Target, a PadR family transcriptional regulator from the Bacteroidota/Chlorobiota group: MITRSLATATLRPMVLALLDGRPEYGYQIIARIRKLSGGEIDWTTGTLYPFLHGLENEGLVESFWQAAESAPRRKYYRLTPAGERALEAERTQWQQVHAMLAPLFAGGR

Starting nanobody (VHH), numbered sequentially along the chain: QVQLQESGGGLVQAGGSLRLSCAVSGITFSNAILYWYRQAPGKQRELVAIIDPSGDTDYADSAKGRFTISRDNTKNTVYLQMDNLKPEDTAVYYCNAEDIDGEYWGQGTQVTVSS

Co-folded model of the target and the binder:
């Protein structure tokens, strides 16, 4: 179980990664964050939608309304090309953090 | 218990306006996605408008430019402003709320547009 402070720091790369490869709608994003965080992050739409709106204003995600023939119309989000690049930058930063810490933790047996 | 209560329906002449209201209790209103649907006699229920928790909206083609959905999170109420009404807008209008736990429906309010 990681601290809420650390979990919060991972939210941006986590949300970008969740949108990699296919669009997701808000309740699916909330459910996946809750599962990945082991229940430590239990967002509401009141938290998620302003967060996604911020990413949209940065040009990293875009939204669209999609309906299936017999399902309610829902708002989906997907990465833009800039969002894909931001995800890669986030991945690199977290890999660098791991590379700095892992040998220190292993050396401290 | 979740309750949705529509009001504001009635009889109006073509070209007129109505404002529907739906008061919602029993859920956290600010987290809900809110919808208006309608069903004319002998027809399937159809979407009219959506408003999400951030206030972003979408409309069926038949409603665009004439209808406006809005929400007031301090009153836990969603509205449908209907302008330039036509006889084909005659239907029972339903309020619908969706949150992470499920969907909830109101009883409906009748709108009748006379020529």
């Amino acid at each position: 179980m990681i601290t809420r402070s650390l979990a919060t720091a991972t939210l941006r790369p986590m949300v970008l990664a969740l949108l990699d490869g296919r669009p997701e709608y808000g309740y699916q994003i909330i459910a996946r964050i809750r599962k990945l965080s082991g229940g430590e992050i239990d967002w509401t739409t009141g938290t998620l939608y302003p967060f996604l709106h911020g990413l949209e204003n940065e040009g990293l995600v875009e939204s669209f309304w999609q309906a299936a023939e017999s399902a309610p119309r829902r708002k989906y989000y997907r990465l833009t090309p800039a969002g894909e690049r931001a995800l890669e930058a986030e991945r690199t930063q977290w890999q660098q953090v791991h590379a700095m810490l892992a040998p220190l933790f292993a050396g401290g047996r | 218990q979740v309750q949705l209560q529509e009001s504001g329906g009635g009889l109006v002449q073509a070209g007129g306006s109505l404002r529907l209201s739906c008061a919602v209790s029993g859920i956290t209103f600010s987290n809900a996605i809110l919808y208006w649907y309608r069903q004319a006699p002998g027809k399937q229920r159809e979407l009219v408008a959506i408003i999400d928790p951030s206030g972003d909206t979408d409309y069926a083609d038949s409603a665009k430019g004439r209808f406006t959905i809005s929400r007031d999170n301090t009153k836990n109420t969603v509205y449908l402003q209907m302008d330039n009404l036509k006889p084909e807008d005659t239907a029972v209008y339903y309020c619908n709320a969706e949150d992470i736990d499920g969907e909830y429906w109101g009883q409906g309010t009748q709108v009748t547009v006379s020529s």

The site spanned target helices (Tyr27, Ile30, Arg34, Thr45, Tyr49, His53), strands (Trp65, Arg74, Lys75, Tyr77) and loops (Thr44, Pro72, Arg73), making it rich in aromatic and basic side chains. All three binder CDRs reached it, as did framework residue Leu47. All structures and outcomes described here were computed, with designs judged at the modelled interface, and none was measured. Each round altered the reference, the best design up to that point, beginning with the starting nanobody.

## Round 1

I100W, in CDR3, was predicted to diminish binding. The binder's Ile100 had rested against target Tyr27 and Ile30, whereas the variant could not be placed reliably. Tryptophan is also hydrophobic, but its broad, rigid ring may have been too large for this helical surface.

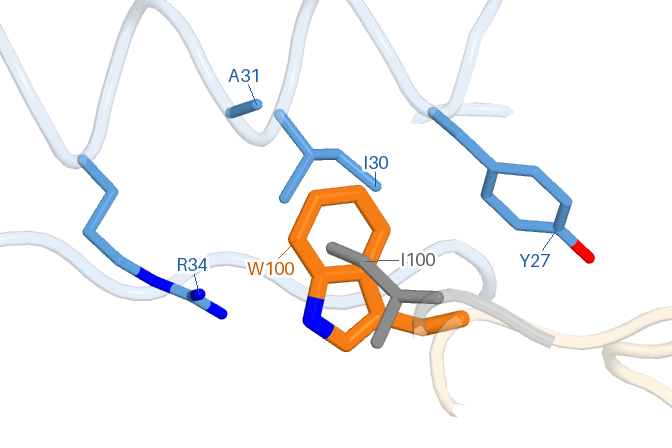
I100W beside target Tyr27, Ile30 and Arg34, with the old side chain gray, the new one orange and target residues blue. These views use one predicted model apiece and draw its polar contacts as dashes; some don't hold up in repeat predictions, and the text doesn't count them.

## Round 2

The CDR2 substitution D52S was predicted to diminish binding sharply. Binder Asp52 had lain against target Tyr49 and formed a salt bridge with Lys75. Serine is shorter and uncharged, so it could not preserve that ion pair, which may explain why no dependable complex emerged.

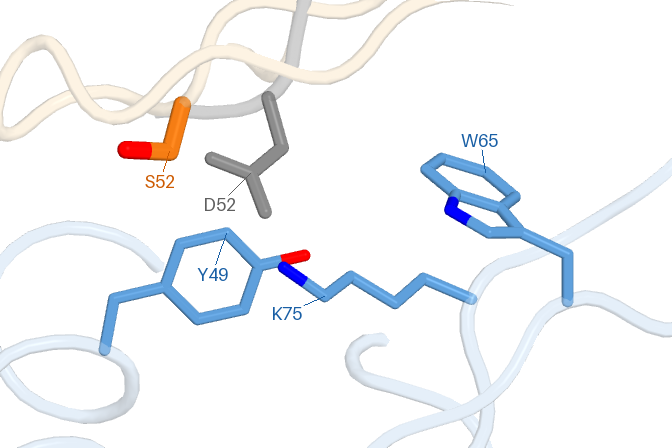
D52S with target Tyr49, Trp65 and Lys75.

## Round 3

Together, D56M + D99M were predicted to diminish binding greatly. In the binder, Asp56 of CDR2 had contacted and ion-paired with target Lys75, while Asp99 of CDR3 had only grazed Tyr27. The variant's binding mode was uncertain. Loss of the salt bridge was the likelier cause, although the two substitutions were not separated.

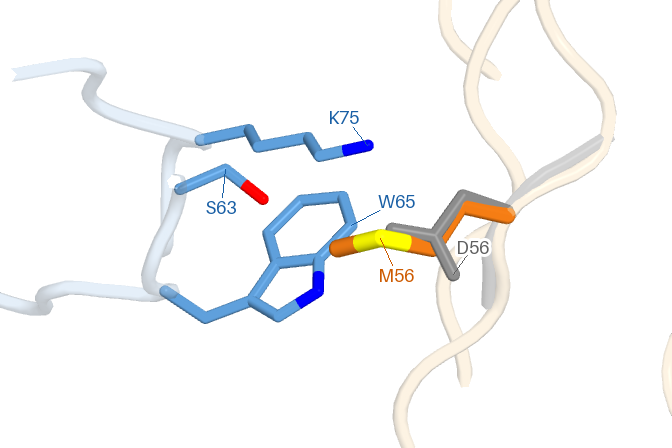
D56M near target Ser63, Trp65 and Lys75, with the variant laid onto the earlier design's pose.

## Round 4

P53L, in CDR2, left predicted binding essentially unchanged. Like proline, leucine offered a nonpolar surface to target Thr45 and Tyr49. Elsewhere, binder Asp52 gained contact with target Trp65, while binder Asn31 lost its contact with Thr44 and its hydrogen bonds to Thr45 and Gly46. Proline was retained.

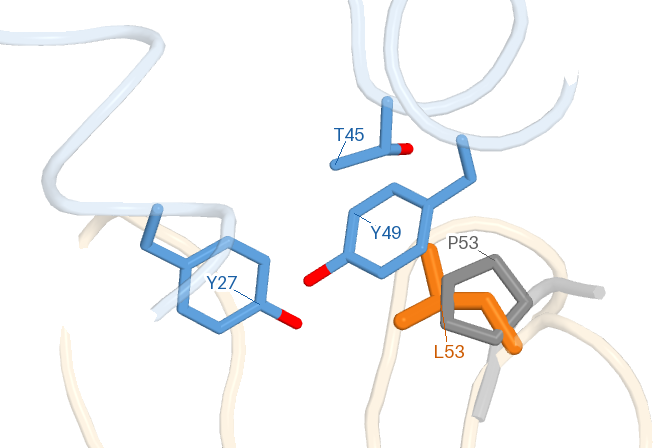
P53L with target Tyr27, Thr45 and Tyr49.

## Round 5

A large drop in binding was predicted for I50Q, in CDR2. Binder Ile50 had packed against target Trp65 and Arg73, and with glutamine no trustworthy arrangement was found. A polar amide was probably a poor replacement for a hydrocarbon covering the tryptophan ring.

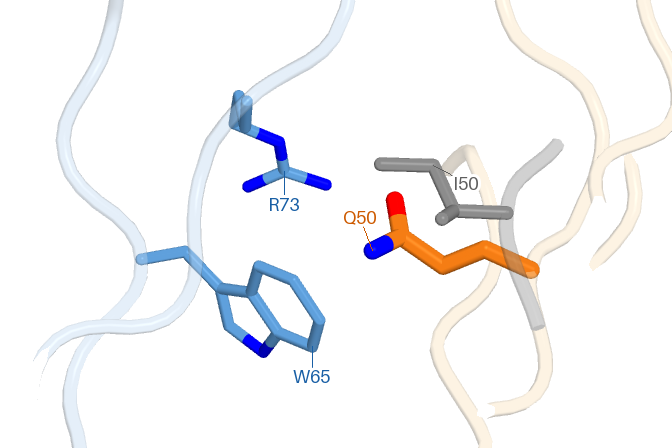
I50Q beside target Trp65 and Arg73.

## Round 6

D56H was predicted to diminish binding substantially. The CDR2 aspartate had supplied a negative partner for target Lys75, a role that the largely neutral histidine could not fill. The complex was no longer modelled with confidence, suggesting that polarity alone was insufficient here.

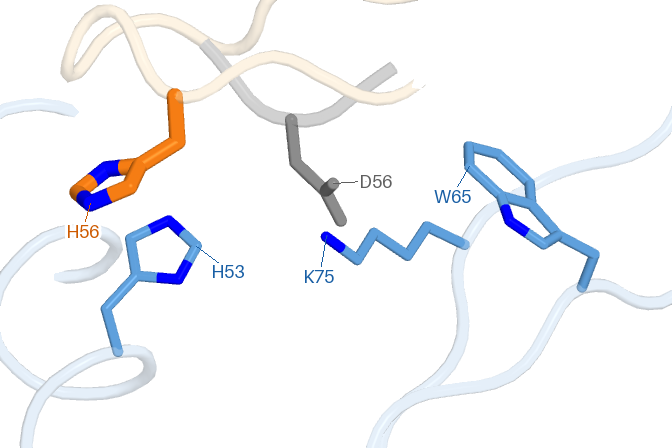
D56H with target His53, Trp65 and Lys75.

## Round 7

With D56Y, predicted binding fell steeply. Tyrosine can in principle engage a lysine through its ring, but replacing the binder's salt bridge to target Lys75 left the placement unresolved. As with methionine and histidine, the missing charge offered an explanation, though added bulk may also have mattered.

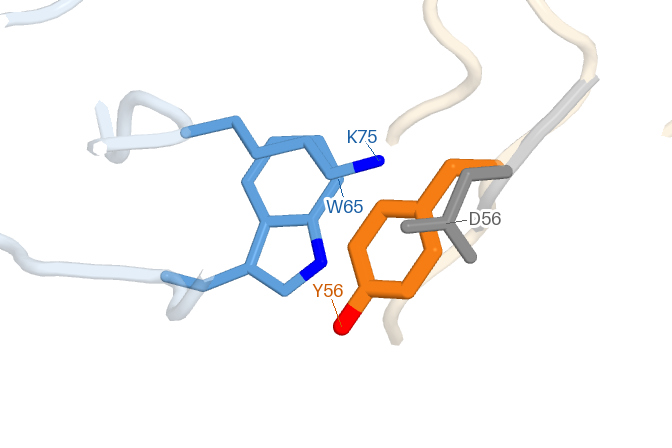
D56Y near target Trp65 and Lys75, with the variant superposed on the earlier design's pose.

## Round 8

Y59A, in CDR2, was predicted to boost binding and became the reference. Both tyrosine and alanine made only marginal contact with target Arg73. Binder Asp52 gained contact with target Trp65, and binder Asn31 now packed against Thr45, giving up its Thr44 contact and its hydrogen bonds to Thr45 and Gly46. Similar shifts had brought no benefit in round 4, so the contacts did not clearly explain the gain.

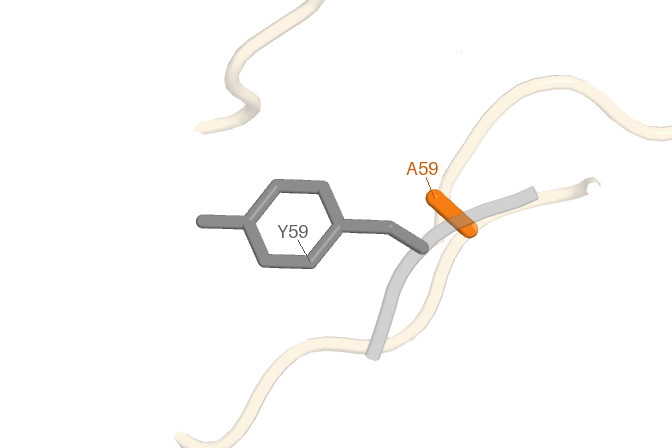
Y59A, with no target residue close enough to be drawn.

## Round 9

The CDR2 pair P53N + A59Y was predicted to diminish binding severely, and no reliable complex was obtained. Restoring binder Tyr59 at the fringe of target Arg73 undid the previous substitution, but the starting design had been placed with that tyrosine present. This cast suspicion on binder Asn53, which put a polar group where proline and leucine had packed against target Thr45 and Tyr49.

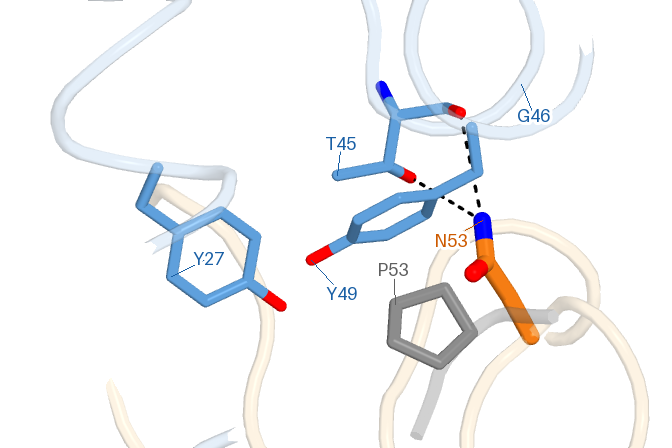
P53N with target Tyr27, Thr45, Gly46 and Tyr49.

## Round 10

D52V + D58L, both in CDR2, were predicted to diminish binding heavily. In the reference, both aspartates touched target Trp65, and Asp58 also formed a salt bridge with Arg73. The variant lacked a credible binding mode. Removing two negative charges beside a basic strand and loop probably outweighed any added hydrophobic contact, but the individual effects were unknown.

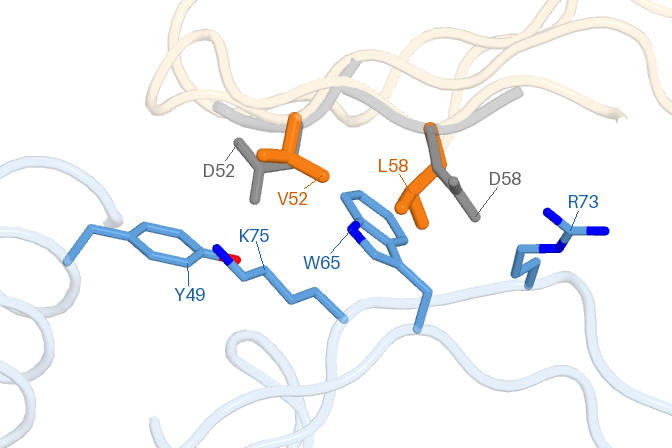
D52V + D58L near target Tyr49, Trp65, Arg73 and Lys75, with the variant laid onto the earlier design's pose.

## Round 11

A boost in binding was predicted for I50V, which was carried forward alongside Y59A. Valine kept the CDR2 contact with target Trp65 but no longer reached Arg73, against which binder Asp58 now packed. Removing one carbon may have let the arginine settle against its acidic partner while the tryptophan stayed covered.

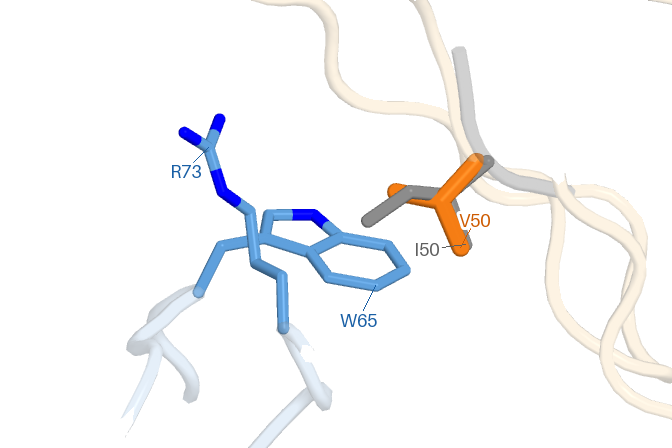
I50V beside target Trp65 and Arg73.

## Round 12

V50S was predicted to diminish binding markedly. Binder Val50 had packed against target Trp65, whereas the serine variant could not be positioned with any certainty. Taken with glutamine in round 5, this suggested that the position needed a nonpolar side chain and that small size alone was not enough.

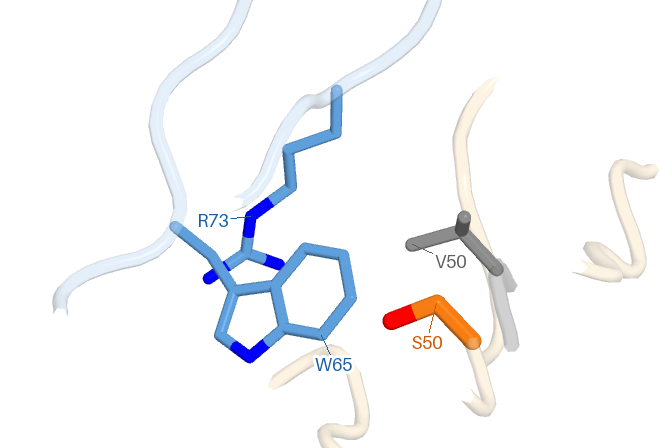
V50S beside target Trp65 and Arg73.

## Round 13

I33Q + D99V were predicted to boost binding, and both entered the reference. In CDR1, Ile33 had simply packed against target Tyr27, whereas Gln33 made a backbone hydrogen bond to Tyr27 and also bonded to the backbone of Arg73. In CDR3, Val99 only brushed Tyr27, as aspartate had, while neighboring Ile100 regained contact with target Ile30. The new hydrogen bonds were a plausible source of the gain, but neither substitution was tested alone.

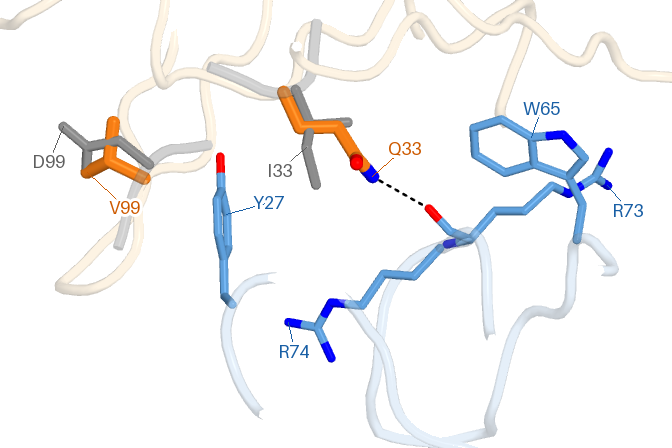
I33Q + D99V with target Tyr27, Trp65, Arg73 and Arg74.

## Round 14

For D56E + I100L, the prediction was diminished binding. In CDR2, Glu56 preserved the salt bridge to target Lys75 but lacked the hydrogen bond to His53 that Asp56 made in the reference. In CDR3, Leu100 kept contact with target Tyr27 but lost Ile30. Each conservative change thus shed an interaction, and either could have contributed.

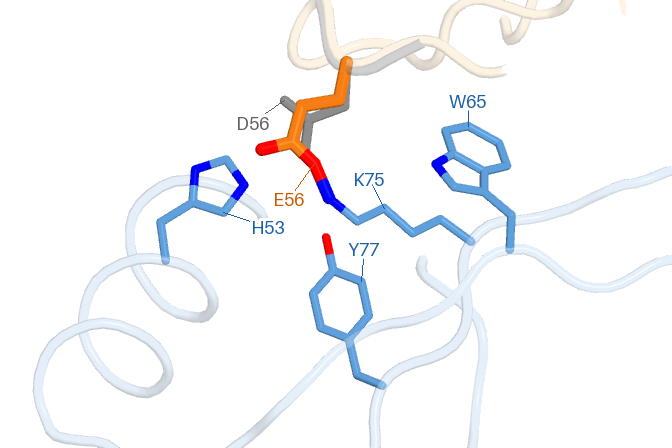
D56E with target His53, Trp65, Lys75 and Tyr77.

## Round 15

S54R + I100V were predicted to diminish binding strongly. In CDR2, Ser54 had touched target Tyr49. Arginine kept that contact, packed against and hydrogen-bonded to His53, and formed a salt bridge with the target's Glu56, but it also brought positive charge close to Lys75. In CDR3, Val100 retained isoleucine's contacts with target Tyr27 and Ile30. Repulsion may have outweighed the new interactions, although a cost from the smaller valine could not be excluded.

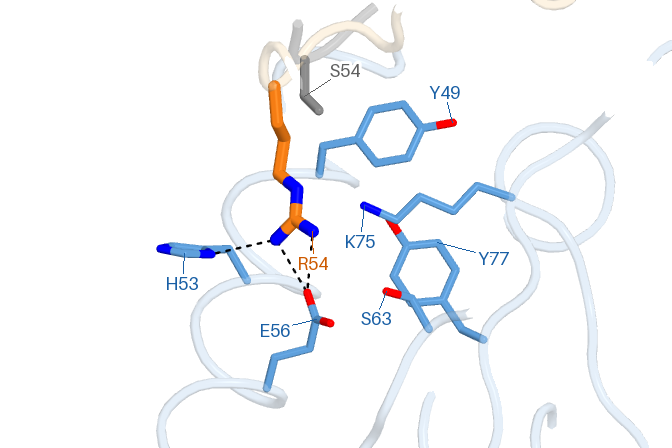
S54R with target Tyr49, His53, Glu56 and Lys75.

## Round 16

Q33E, in CDR1, was predicted to diminish binding by a wide margin. Glutamate hydrogen-bonded to target Tyr49 in place of glutamine's bonds to Tyr27 and the Arg73 backbone. New hydrogen bonds from binder Asn31 to target Thr45 and Gly46, and contact between binder Asp52 and target Tyr49, did not compensate. A carboxylate cannot donate a hydrogen bond as an amide can, which may explain the lost link to Arg73.

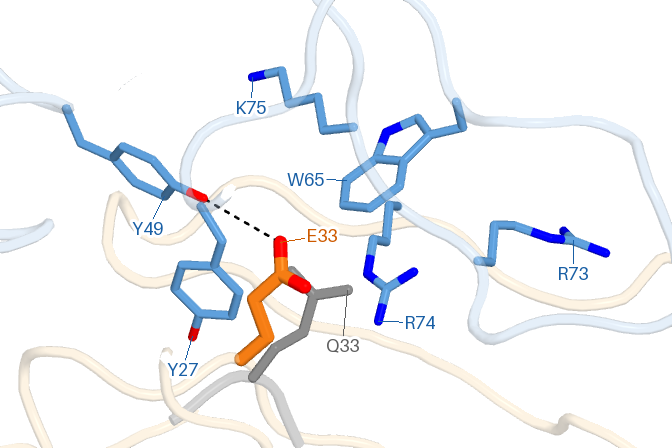
Q33E with target Tyr27, Tyr49, Arg73 and Arg74.

## Final design

The best design was the reference from round 13, carrying I33Q + I50V + Y59A + D99V. It had a confidently modelled interface and was predicted to bind far better than the starting nanobody.

Final sequence: QVQLQESGGGLVQAGGSLRLSCAVSGITFSNAQLYWYRQAPGKQRELVAVIDPSGDTDAADSAKGRFTISRDNTKNTVYLQMDNLKPEDTAVYYCNAEVIDGEYWGQGTQVTVSS

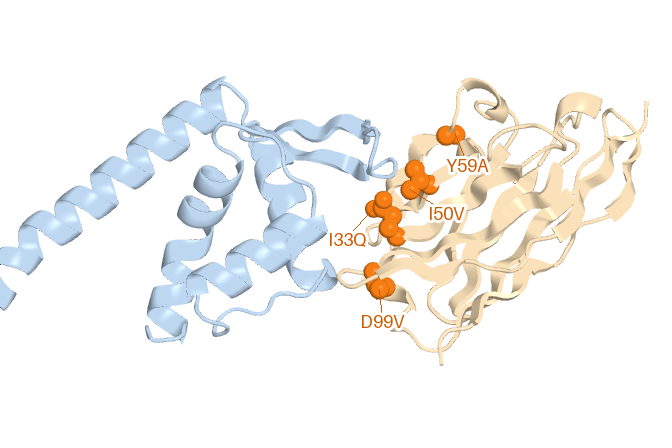
The whole final complex, with the target pale blue, the binder pale orange and side chains that differ from the start shown as orange spheres.

The predictions favored acidic binder residues facing the target's basic side chains: Asp56 with Lys75 and His53, Asp58 with Arg73, and the unvaried Glu98 with Arg74. Aspartate was also preferred at binder position 52, although it finally lay against target Trp65 without its original salt bridge.

Nonpolar binder residues suited the target's aromatic surfaces: valine at 50 against Trp65, proline or leucine at 53 against Thr45 and Tyr49, and isoleucine at 100 against Tyr27 and Ile30. At binder position 33, neutral glutamine linked target Tyr27 to the Arg73 backbone, and at 59, alanine was preferred to tyrosine.

The predictions argued against removing the CDR2 carboxylates, or placing polar side chains at binder position 50, glutamate at 33 or tryptophan at 100. On the weaker evidence of paired substitutions, they also disfavored asparagine at 53 and added positive charge near target Lys75.